# Designing a nanobody against a bacterial mRNA interferase

Our target is an mRNA interferase from bacteria, and the binder is a nanobody, with each chain numbered sequentially from its first residue.

Target sequence: MVSKEIRQNEIWLVNYEPSRKGELGKTARPSIVVQNNEGCVLLDTITVIPTSTKIEQYDEIYIYLKPTKQNGLNKPSAAICSHLYTISKNNFIKKIGTLNQQEIETITRAITLHLDIDV

Starting nanobody, our first template: QVQLVESGGGSVQAGGSLRLSCAASGNTDSIPVLGWFRQAPGKEREGVAALFIGFDSTYYADSVKGRFTVSLDNAKNTVYLQMNSLKPEDTALYYCAAQTGIFIFSLRRRLDMNYWGQGTQVTVSA

Predicted starting complex, target first:
């Protein structure tokens, strides 16, 4: 079995609610890895921020992401930086792309804002 | 490098209608947010309506819900604000604004817009 190498700042398709073994959930989404690389190697879980092509909650903190060849998004997307999920590596389906530096800096600032972290 | 030009302002009596237009030009390939703001004399500028392009999502201030409608003509890069059932308190200088690039936003927090038009006056008499 080939293990997946999941790294910080990558965008992966992630299955959030598998309802049965082997069944893809309805909520598989492009998701941004925000966990540091040491944790990505050592832990069985990865902390991510999901994306959406819809804005359904008006009090969330979002980042606008334009689709690019590097980030691999197909449509304008909102990274939902107020929603952090810790997900098993087994629920990571495929790598979509990687953030560029400006995207990384903006997402870091949004997480800092959401969590009230003093850096 | 985005230019925004508003038009369609004017004077109407209470209960009347106006349609504002905002034509966007320049580097407009990806403008994720276009919106309308207004500023009455002696008051702070406030958000009126916004269109989140690509998300099929709109925002309306509570004071205008049900009376104002924002829409987009993609072919002309033009955003419209249809204002119906106008009231004297709608009297203000109306601005078109755009946000571009990679940015943080929350629909409950005011957006910091990158580009602004020069404004068009709307006057509603009793």
């Amino acid at each position: 079995m080939v293990s997946k190498e999941i790294r910080q700042n990558e965008i992966w398709l992630v299955n959030y609610e598998p309802s049965r073994k082997g069944e893809l959930g309805k909520t598989a989404r492009p998701s941004i890895v925000v966990q540091n690389n040491e944790g990505c190697v050592l832990l069985d879980t990865i902390t991510v921020i999901p994306t959406s092509t819809k804005i359904e909650q008006y009090d969330e903190i979002y980042i606008y992401l334009k689709p690019t060849k590097q980030n691999g998004l197909n449509k304008p997307s909102a990274a939902i930086c107020s929603h952090l999920y810790t997900i098993s590596k087994n629920n990571f389906i495929k790598k979509i792309g990687t953030l560029n530096q400006q995207e990384i800096e903006t997402i870091t600032r949004a997480i800092t804002l959401h969590l009230d972290i003093d850096v | 490098q985005v230019q925004l030009v508003e038009s369609g302002g004017g004077s109407v009596q209470a209960g009347g209608s106006l349609r504002l237009s905002c034509a966007a030009s320049g580097n407009t390939d990806s403008i994720p947010v276009l919106g309308w703001f207004r500023q009455a004399p002696g008051k702070e500028r406030e958000g009126v309506a916004a269109l989140f392009i690509g998300f099929d999502s709109t925002y309306y201030a509570d004071s205008v819900k049900g009376r104002f409608t924002v829409s987009l003509d993609n072919a002309k890069n033009t955003v419209y604000l249809q204002m119906n059932s106008l009231k004297p308190e709608d009297t203000a200088l109306y601005y078109c604004a755009a946000q571009t690039g990679i940015f943080i936003f929350s629909l409950r927090r005011r957006l910091d817009m990158n580009y602004w038009g020069q404004g068009t006056q709307v006057t509603v008499s009793a």

Every structure here is computed, and so is every verdict on binding: it reflects how well a structure prediction model rates the interface, not a laboratory measurement.

## 1. Residues 102, 103 and 104 in CDR3

The first candidate carries three neighboring swaps in the binder's CDR3: Ile102→His, Phe103→Asn and Ile104→Trp. Together they are predicted to be harmful, so the template stays as it was. In the template, Ile102 packs against target helix residues Gln102, Glu103 and Thr106. Phe103 lies on target Tyr64 and pairs with it backbone to backbone, while Ile104 reaches Ile63, Thr106, Arg109 and Ala110. The candidate has no reliable modelled placement, so its new contacts can't be read. One plausible reason is that His102 and Asn103 put polar groups where greasy side chains were packing.

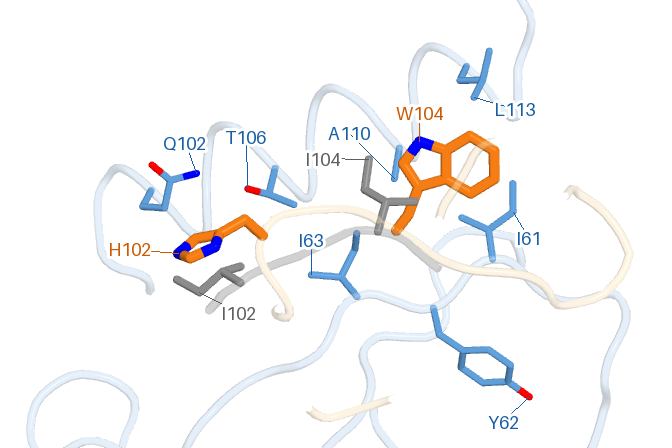
Close-up of Ile104→Trp and Ile102→His near target residues Tyr62, Ile63, Gln102, Thr106 and Ala110, with old side chains gray, new ones orange and the target blue. Here and below, any dashes link polar atoms that lie close in one sampled model; the discussion ignores those that don't recur across predictions.

## 2. Residues 104 and 110 in CDR3

Next come Ile104→Pro and Arg110→Leu, both in CDR3. The pair is predicted to be helpful, and both swaps carry forward into the template. Pro104 makes only light contact with target Ile61, Tyr62 and Ile63, giving up the helix contacts that Ile104 had. Residue 110 has no steady target contact before or after. Elsewhere, binder Phe105 now reaches target Ala78 and Leu107 reaches Glu56, while Ser106 loses its hydrogen bond to the backbone of Glu60. That is a mixed ledger, and the contacts don't really explain the gain.

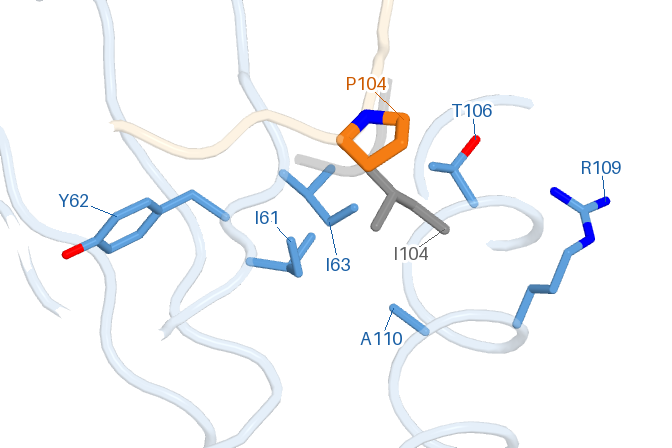
Close-up of Ile104→Pro near target residues Ile61, Tyr62, Ile63, Thr106, Arg109 and Ala110.

## 3. Residues 54, 55 and 57 in CDR2

This candidate moves to CDR2 with Gly54→Ser, Phe55→Met and Ser57→Tyr. The set is predicted to be strongly harmful, and the template is unchanged. Phe55 is a busy residue: it packs against target Thr53, Ile55, Tyr64, Pro76, Ser77 and Ala78. Beside it, Gly54 grazes Pro76 and Ser57 packs on Ile55. With the swaps in place, the model finds no dependable arrangement. Methionine is greasy but has no aromatic ring, which may matter in this pocket, though the three swaps can't be separated.

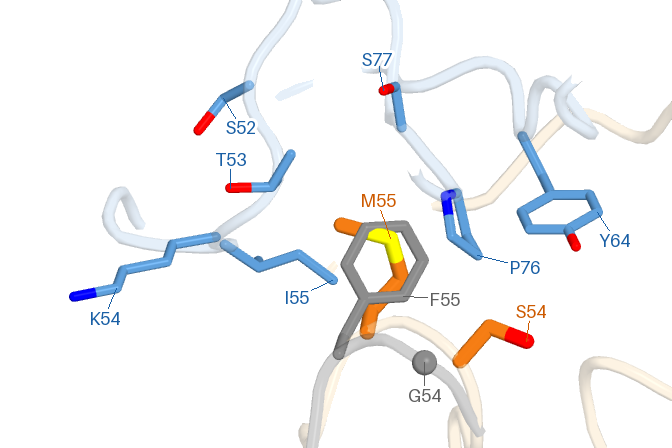
Close-up of Phe55→Met and Gly54→Ser near target residues Thr53, Ile55, Tyr64, Pro76 and Ser77.

## 4. Residues 32, 54 and 105 across three loops

Here one swap falls in each CDR: Pro32→Ser in CDR1, Gly54→Tyr in CDR2 and Phe105→Tyr in CDR3. The combination is predicted to be strongly harmful, and none of it is kept. In the template, Pro32 packs on target Tyr64, and Phe105 packs among Ile55, Tyr62, Ile63, Tyr64 and Ala78 while pairing with Tyr62 through the backbone. The candidate's own pose is too uncertain to compare. Tyrosine at 105 would bring a polar hydroxyl into a largely greasy setting, a possible cost, but Tyr54 adds bulk at the same time.

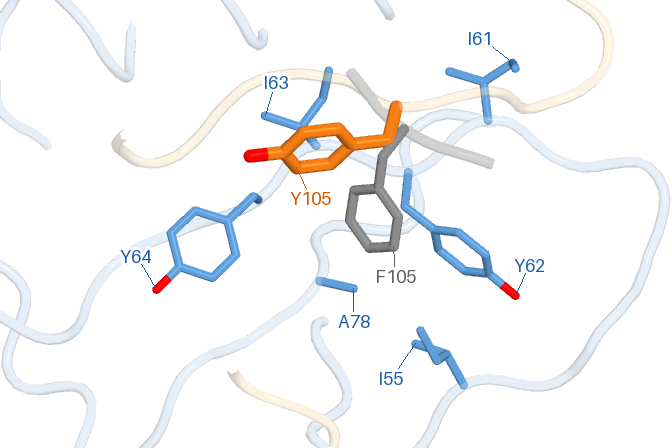
Close-up of Phe105→Tyr, with the variant laid onto the earlier design's pose, near target residues Ile55, Tyr62, Ile63, Tyr64 and Ala78.

## 5. Residues 32, 59 and 103 across three loops

Now Pro32→Asn in CDR1, Tyr59→Leu in CDR2 and Phe103→Tyr in CDR3. This trio is predicted to be very helpful, and all three swaps enter the template. Asn32 still packs on target Tyr64. Residue 59 changes most: Tyr59 had no steady contact, whereas Leu59 packs against Ile55, Glu56, Gln57 and Tyr62. Tyr103 gives up the pairing with Tyr64 and only skims the target. The whole pose also shifts, with binder Phe52 now packing on Tyr62, Tyr64 and Ala78, while Phe105 loses its packing on Ile55 and Tyr62. Leucine's greasy side chain plausibly suits Ile55 and Tyr62, but the shift and the other swaps share in the result.

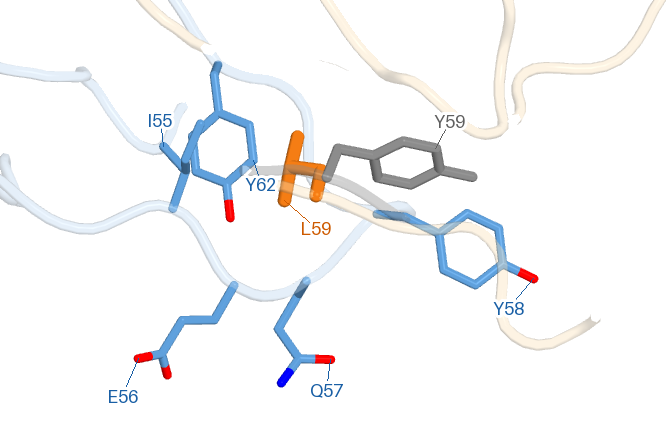
Close-up of Tyr59→Leu, with the old binder laid onto the new pose, near target residues Ile55, Glu56, Gln57, Tyr58 and Tyr62.

## 6. Residues 32, 59 and 103 once more

The same positions change again: Asn32→Asp, Leu59→Tyr and Tyr103→Leu. The candidate is predicted to be strongly harmful, so Asn32, Leu59 and Tyr103 all stay. No trustworthy pose emerges to show where the new side chains go. What is at stake is clearer: Asn32's packing on target Tyr64 and Leu59's cluster around Ile55 and Tyr62. Asp32 would add a negative charge beside an aromatic ring, and Tyr59 would trade a purely greasy side chain for one with a hydroxyl. Either could contribute.

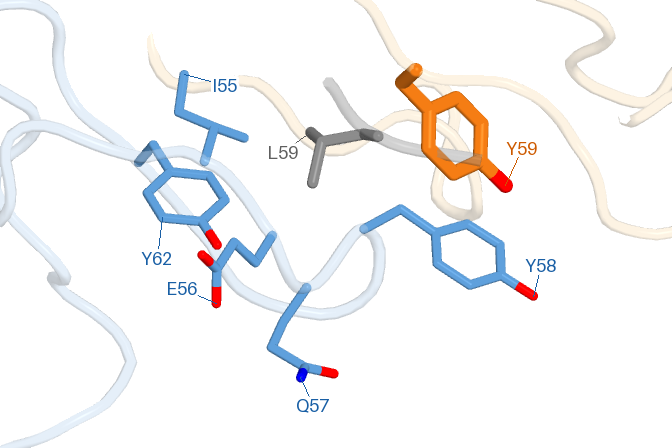
Close-up of Leu59→Tyr near target residues Ile55, Glu56, Gln57, Tyr58 and Tyr62.

## 7. Residues 29, 103 and 108

Three swaps here: Asp29→Thr in CDR1, with Tyr103→Met and Arg108→Lys in CDR3. They are predicted to be helpful, and all three join the template. Residue 29 has no steady contact either way, and Met103 skims the same target residues as Tyr103 did: Tyr62, Ile63, Thr106 and Arg109. Lys108 keeps the backbone pairing with Tyr58 and the packing on Tyr58 and Asp59, but the salt bridge Arg108 made with Asp59 is gone. Ile102 also loses a backbone hydrogen bond to Thr106. On contacts alone we would not expect a gain, so the reason stays open.

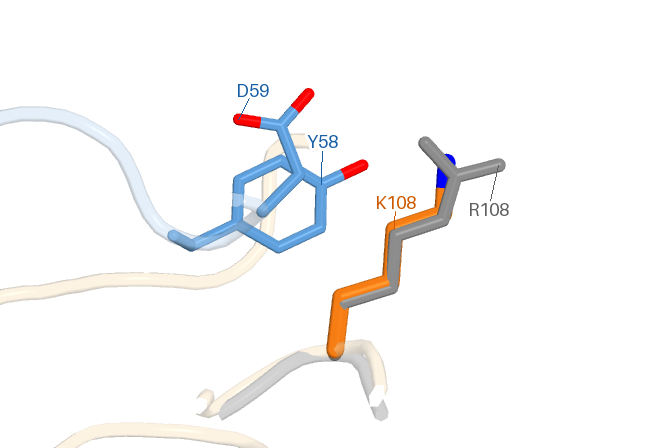
Close-up of Arg108→Lys near target residues Tyr58 and Asp59.

## 8. Residues 52, 55 and 104

This candidate combines Phe52→His and Phe55→Trp in CDR2 with Pro104→His in CDR3. It is predicted to be strongly harmful, and the template holds. Phe52 packs on target Ile55, Tyr62, Tyr64 and Ala78, and Phe55 fills its neighboring site from Thr53 to Ala78. Since the pose shift, Pro104 packs on the helix at Thr106, Arg109 and Ala110. The swapped version gives no clear pose. Histidine is more polar than phenylalanine, so His52 may fit this greasy patch poorly; Trp55 is also larger than the residue it replaces.

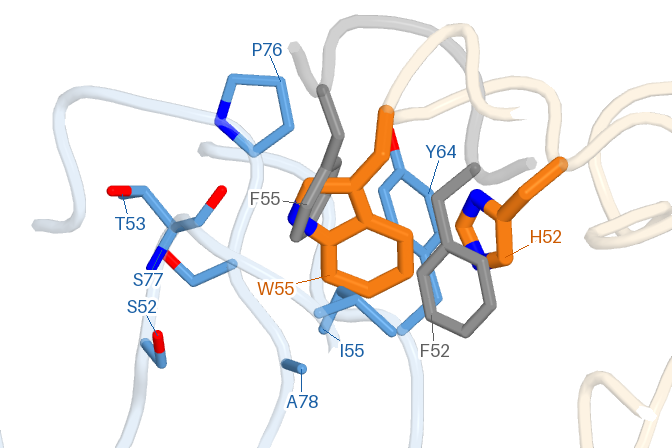
Close-up of Phe55→Trp and Phe52→His near target residues Thr53, Ile55, Tyr64, Pro76, Ser77 and Ala78.

## 9. Residues 58, 105 and 109

The swaps are Thr58→Ala in CDR2 and Phe105→Trp and Arg109→Leu in CDR3. The result is predicted to be strongly harmful, and nothing carries forward. This time the pose is readable. Ala58 grazes target Ile55 just as Thr58 did. Trp105 keeps the backbone pairing with Tyr62 and even adds packing there. Leu109 still packs on Ile61, but Arg109's side-chain hydrogen bond to the backbone of Asp59 disappears. Leucine has no polar group to replace it, which likely accounts for part of the drop.

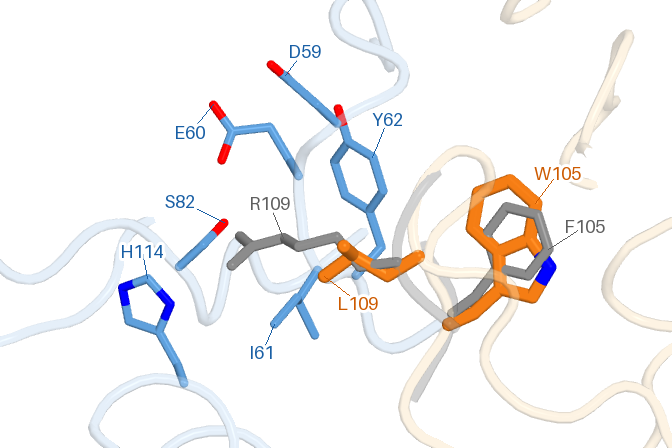
Close-up of Arg109→Leu and Phe105→Trp near target residues Asp59, Glu60, Ile61 and Tyr62.

## 10. Residues 52, 55 and 57 in CDR2

All three swaps sit in CDR2: Phe52→Ile, Phe55→Gln and Ser57→Arg. Together they are predicted to be strongly harmful, and the template keeps its original trio. Ser57 packs on target Lys54 and Ile55, and its side chain hydrogen-bonds to the backbone of Ile55. The candidate's pose can't be trusted, so we reason from what is replaced. Arg57 would place a positive charge near target Lys54, which is also positive, and Gln55 would put a polar amide into a mostly greasy site.

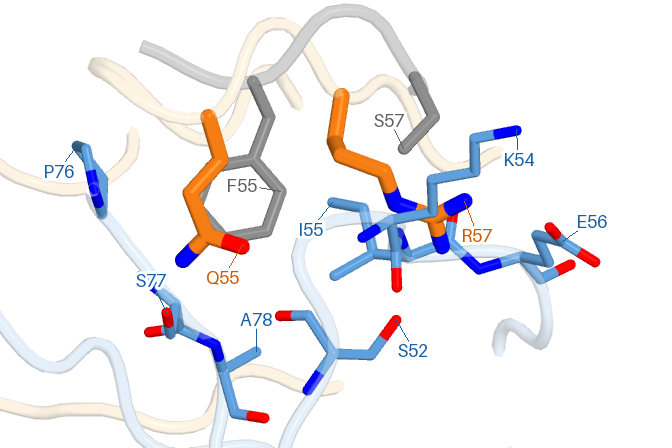
Close-up of Phe55→Gln and Ser57→Arg, with the variant laid onto the earlier design's pose, near target residues Lys54, Ile55, Pro76, Ser77 and Ala78.

## 11. Residues 58 and 104

Two swaps: Thr58→Val in CDR2 and Pro104→Ile in CDR3. The pair is predicted to be harmless, close to neutral, and the template is left as it is. Val58 touches target Ile55 as lightly as Thr58 did. Ile104 holds on to Arg109 and Ala110, exchanging Thr106 for Ile63. Nearby, Leu59 trades Tyr62 for Tyr58, and Ser57 lets go of Lys54. The likely reading is that one greasy side chain stands in for another at 104, with small gains and losses roughly cancelling.

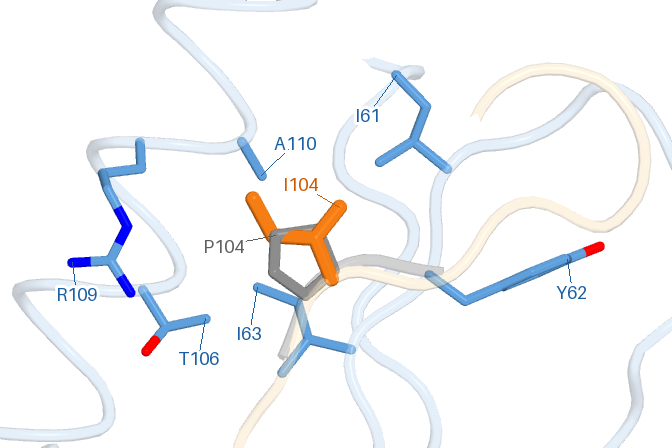
Close-up of Pro104→Ile near target residues Ile63, Thr106, Arg109 and Ala110.

## 12. Residues 55, 57 and 104

Here we have Phe55→Tyr and Ser57→Gly in CDR2, plus Pro104→Tyr in CDR3. The set is predicted to be strongly harmful, and the template does not move. Tyr55 differs from phenylalanine only by a hydroxyl, while Tyr104 is a far larger change from proline. No firm pose shows how either sits. The surest loss is at 57: glycine has no side chain, so it cannot make Ser57's hydrogen bond to the backbone of target Ile55. How much that contributes is unknown.

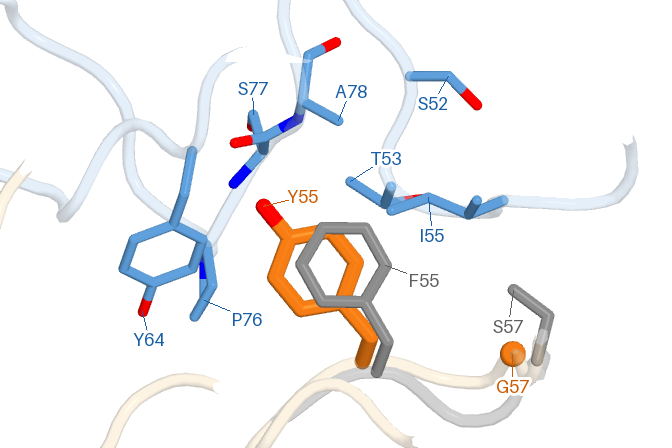
Close-up of Phe55→Tyr and Ser57→Gly near target residues Thr53, Ile55, Tyr64, Pro76, Ser77 and Ala78.

## 13. Residues 59, 103 and 108

This candidate has Leu59→Tyr in CDR2, with Met103→Leu and Lys108→Arg in CDR3. It is predicted to be strongly harmful, so Leu59, Met103 and Lys108 remain. Tyr59 packs only on target Tyr58, abandoning Ile55, Glu56, Gln57 and Tyr62. Leu103 behaves much like Met103. Arg108 regains a salt bridge with Asp59 but loses the backbone pairing with Tyr58. The added charge contact evidently doesn't offset the rest; the lost greasy packing at 59 is a reasonable suspect.

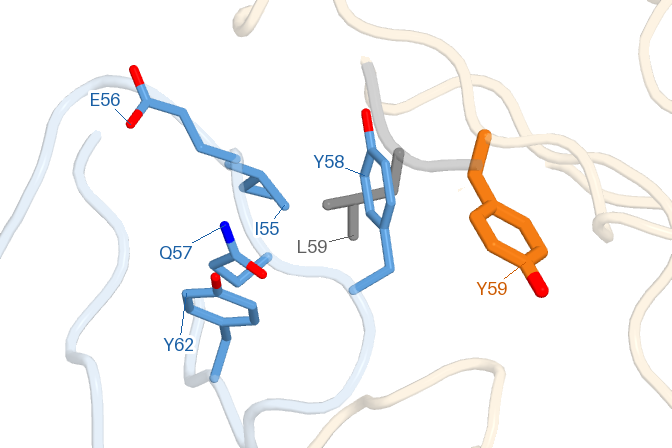
Close-up of Leu59→Tyr near target residues Ile55, Glu56, Gln57, Tyr58 and Tyr62.

## 14. Residues 106 and 107 in CDR3

Two adjacent CDR3 swaps: Ser106→Gly and Leu107→Lys. They are predicted to be strongly harmful, and the template keeps both originals. Ser106 packs on target Ile61, and its side chain hydrogen-bonds to the backbone of Glu60. Leu107 packs on Tyr58 and pairs with it through the backbone. The model offers no solid pose for the candidate. Gly106 cannot supply the serine's side-chain bond, and that is probably one cost; Lys107 adds a charge where a greasy residue sat.

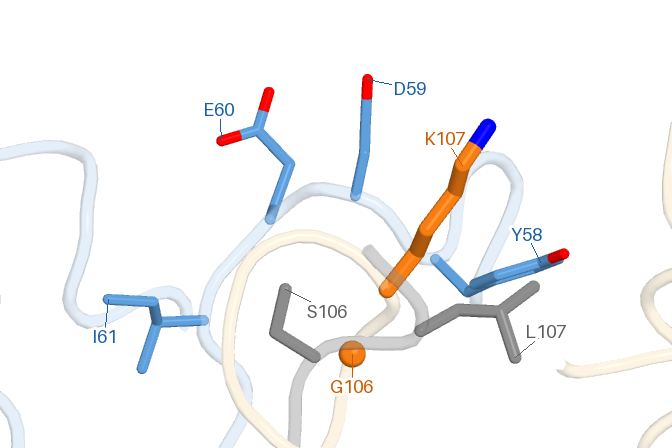
Close-up of Ser106→Gly and Leu107→Lys near target residues Tyr58, Asp59, Glu60 and Ile61.

## 15. Residues 55, 102 and 103

The swaps are Phe55→Asn in CDR2 and Ile102→Asn and Met103→Ile in CDR3. This candidate is predicted to be strongly harmful and leaves the template untouched. Asn55 gains a side-chain hydrogen bond to the backbone of target Thr53, but phenylalanine's broad packing is gone. Asn102 makes a backbone hydrogen bond to Thr106 and gives up packing on Ile63, Gln102, Glu103 and Thr106. Ile103 skims the same residues as Met103. The probable lesson is that one polar contact is poor payment for so much lost greasy surface.

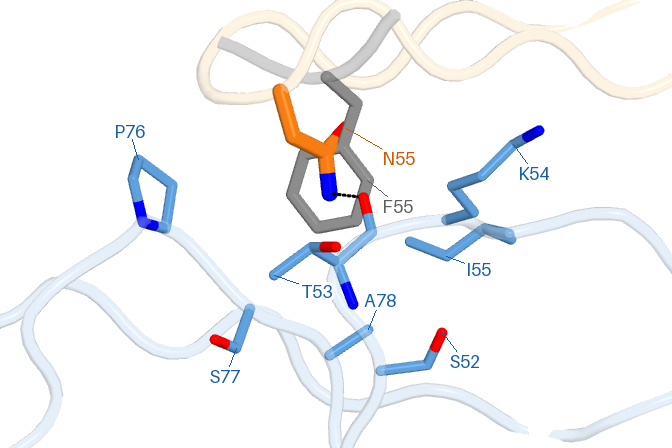
Close-up of Phe55→Asn near target residues Thr53, Lys54, Ile55, Pro76, Ser77 and Ala78.

## 16. Residues 32, 59 and 107

Asn32→Phe in CDR1, Leu59→Ile in CDR2 and Leu107→Trp in CDR3 make up this candidate. It is predicted to be strongly harmful, and none of the swaps is adopted. Phe32 actually packs more widely, on target Ile55, Tyr62 and Tyr64. But Phe52 loses Tyr62 and Tyr64, Ile59 keeps only Tyr58, and Trp107 loses the backbone pairing with Tyr58. Isoleucine is as greasy as leucine, so side-chain shape may matter at 59 as well as polarity.

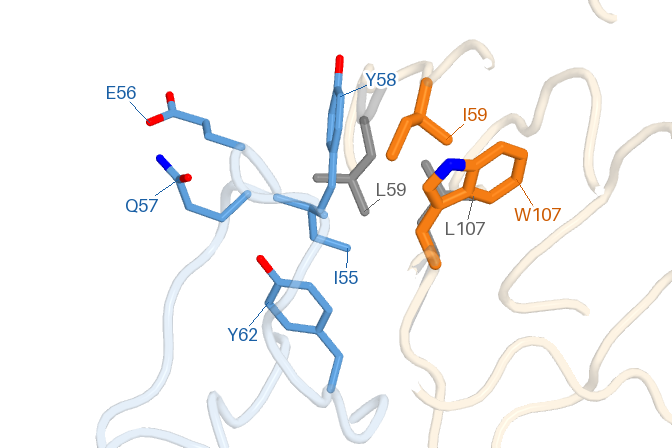
Close-up of Leu59→Ile and Leu107→Trp near target residues Ile55, Glu56, Gln57, Tyr58 and Tyr62.

## What this target wants

The overall best is the template set at candidate 7, predicted to be far better than the start. It carries Asp29→Thr, Pro32→Asn, Tyr59→Leu, Phe103→Met, Ile104→Pro, Arg108→Lys and Arg110→Leu.

Final nanobody: QVQLVESGGGSVQAGGSLRLSCAASGNTTSINVLGWFRQAPGKEREGVAALFIGFDSTLYADSVKGRFTVSLDNAKNTVYLQMNSLKPEDTALYYCAAQTGIMPFSLKRLLDMNYWGQGTQVTVSA

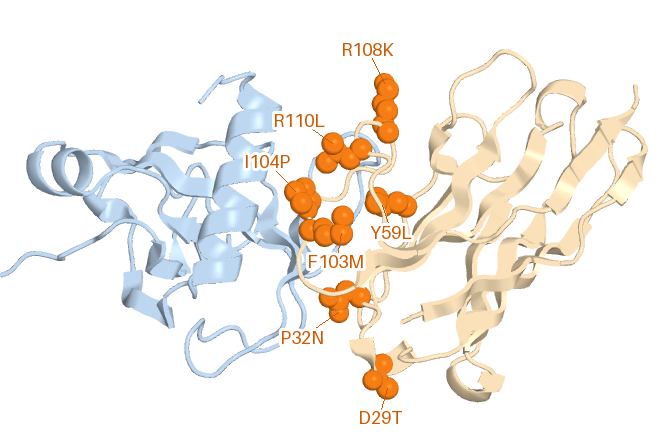
The whole final complex, with the target pale blue, the binder pale orange and the side chains that differ from the start shown as orange spheres.

The predictions favor a greasy CDR2 surface against target Ile55, Tyr62, Tyr64 and Ala78. Keep Phe52 and Phe55: every replacement tried there falls in a harmful set, even aromatic ones at 55. Leucine is the best-supported choice at 59, since tyrosine and isoleucine both lose contacts there. Keep Ser57 for its hydrogen bond to the backbone of Ile55.

In CDR3, the predictions favor greasy residues at 102 and 107, Phe105, and the polar side chains of Ser106 and Arg109, which bond to the target's backbone. Position 104 accepts proline or isoleucine in the later template; larger or more polar choices appear only in harmful sets. Lysine at 108 keeps the backbone pairing with Tyr58, and arginine's salt bridge is no proven advantage. Asn32 is the safest choice in CDR1.

Avoid trading broad greasy packing for a single polar contact. Hold all this with some doubt: the swaps always came in groups, so no single residue's effect is isolated.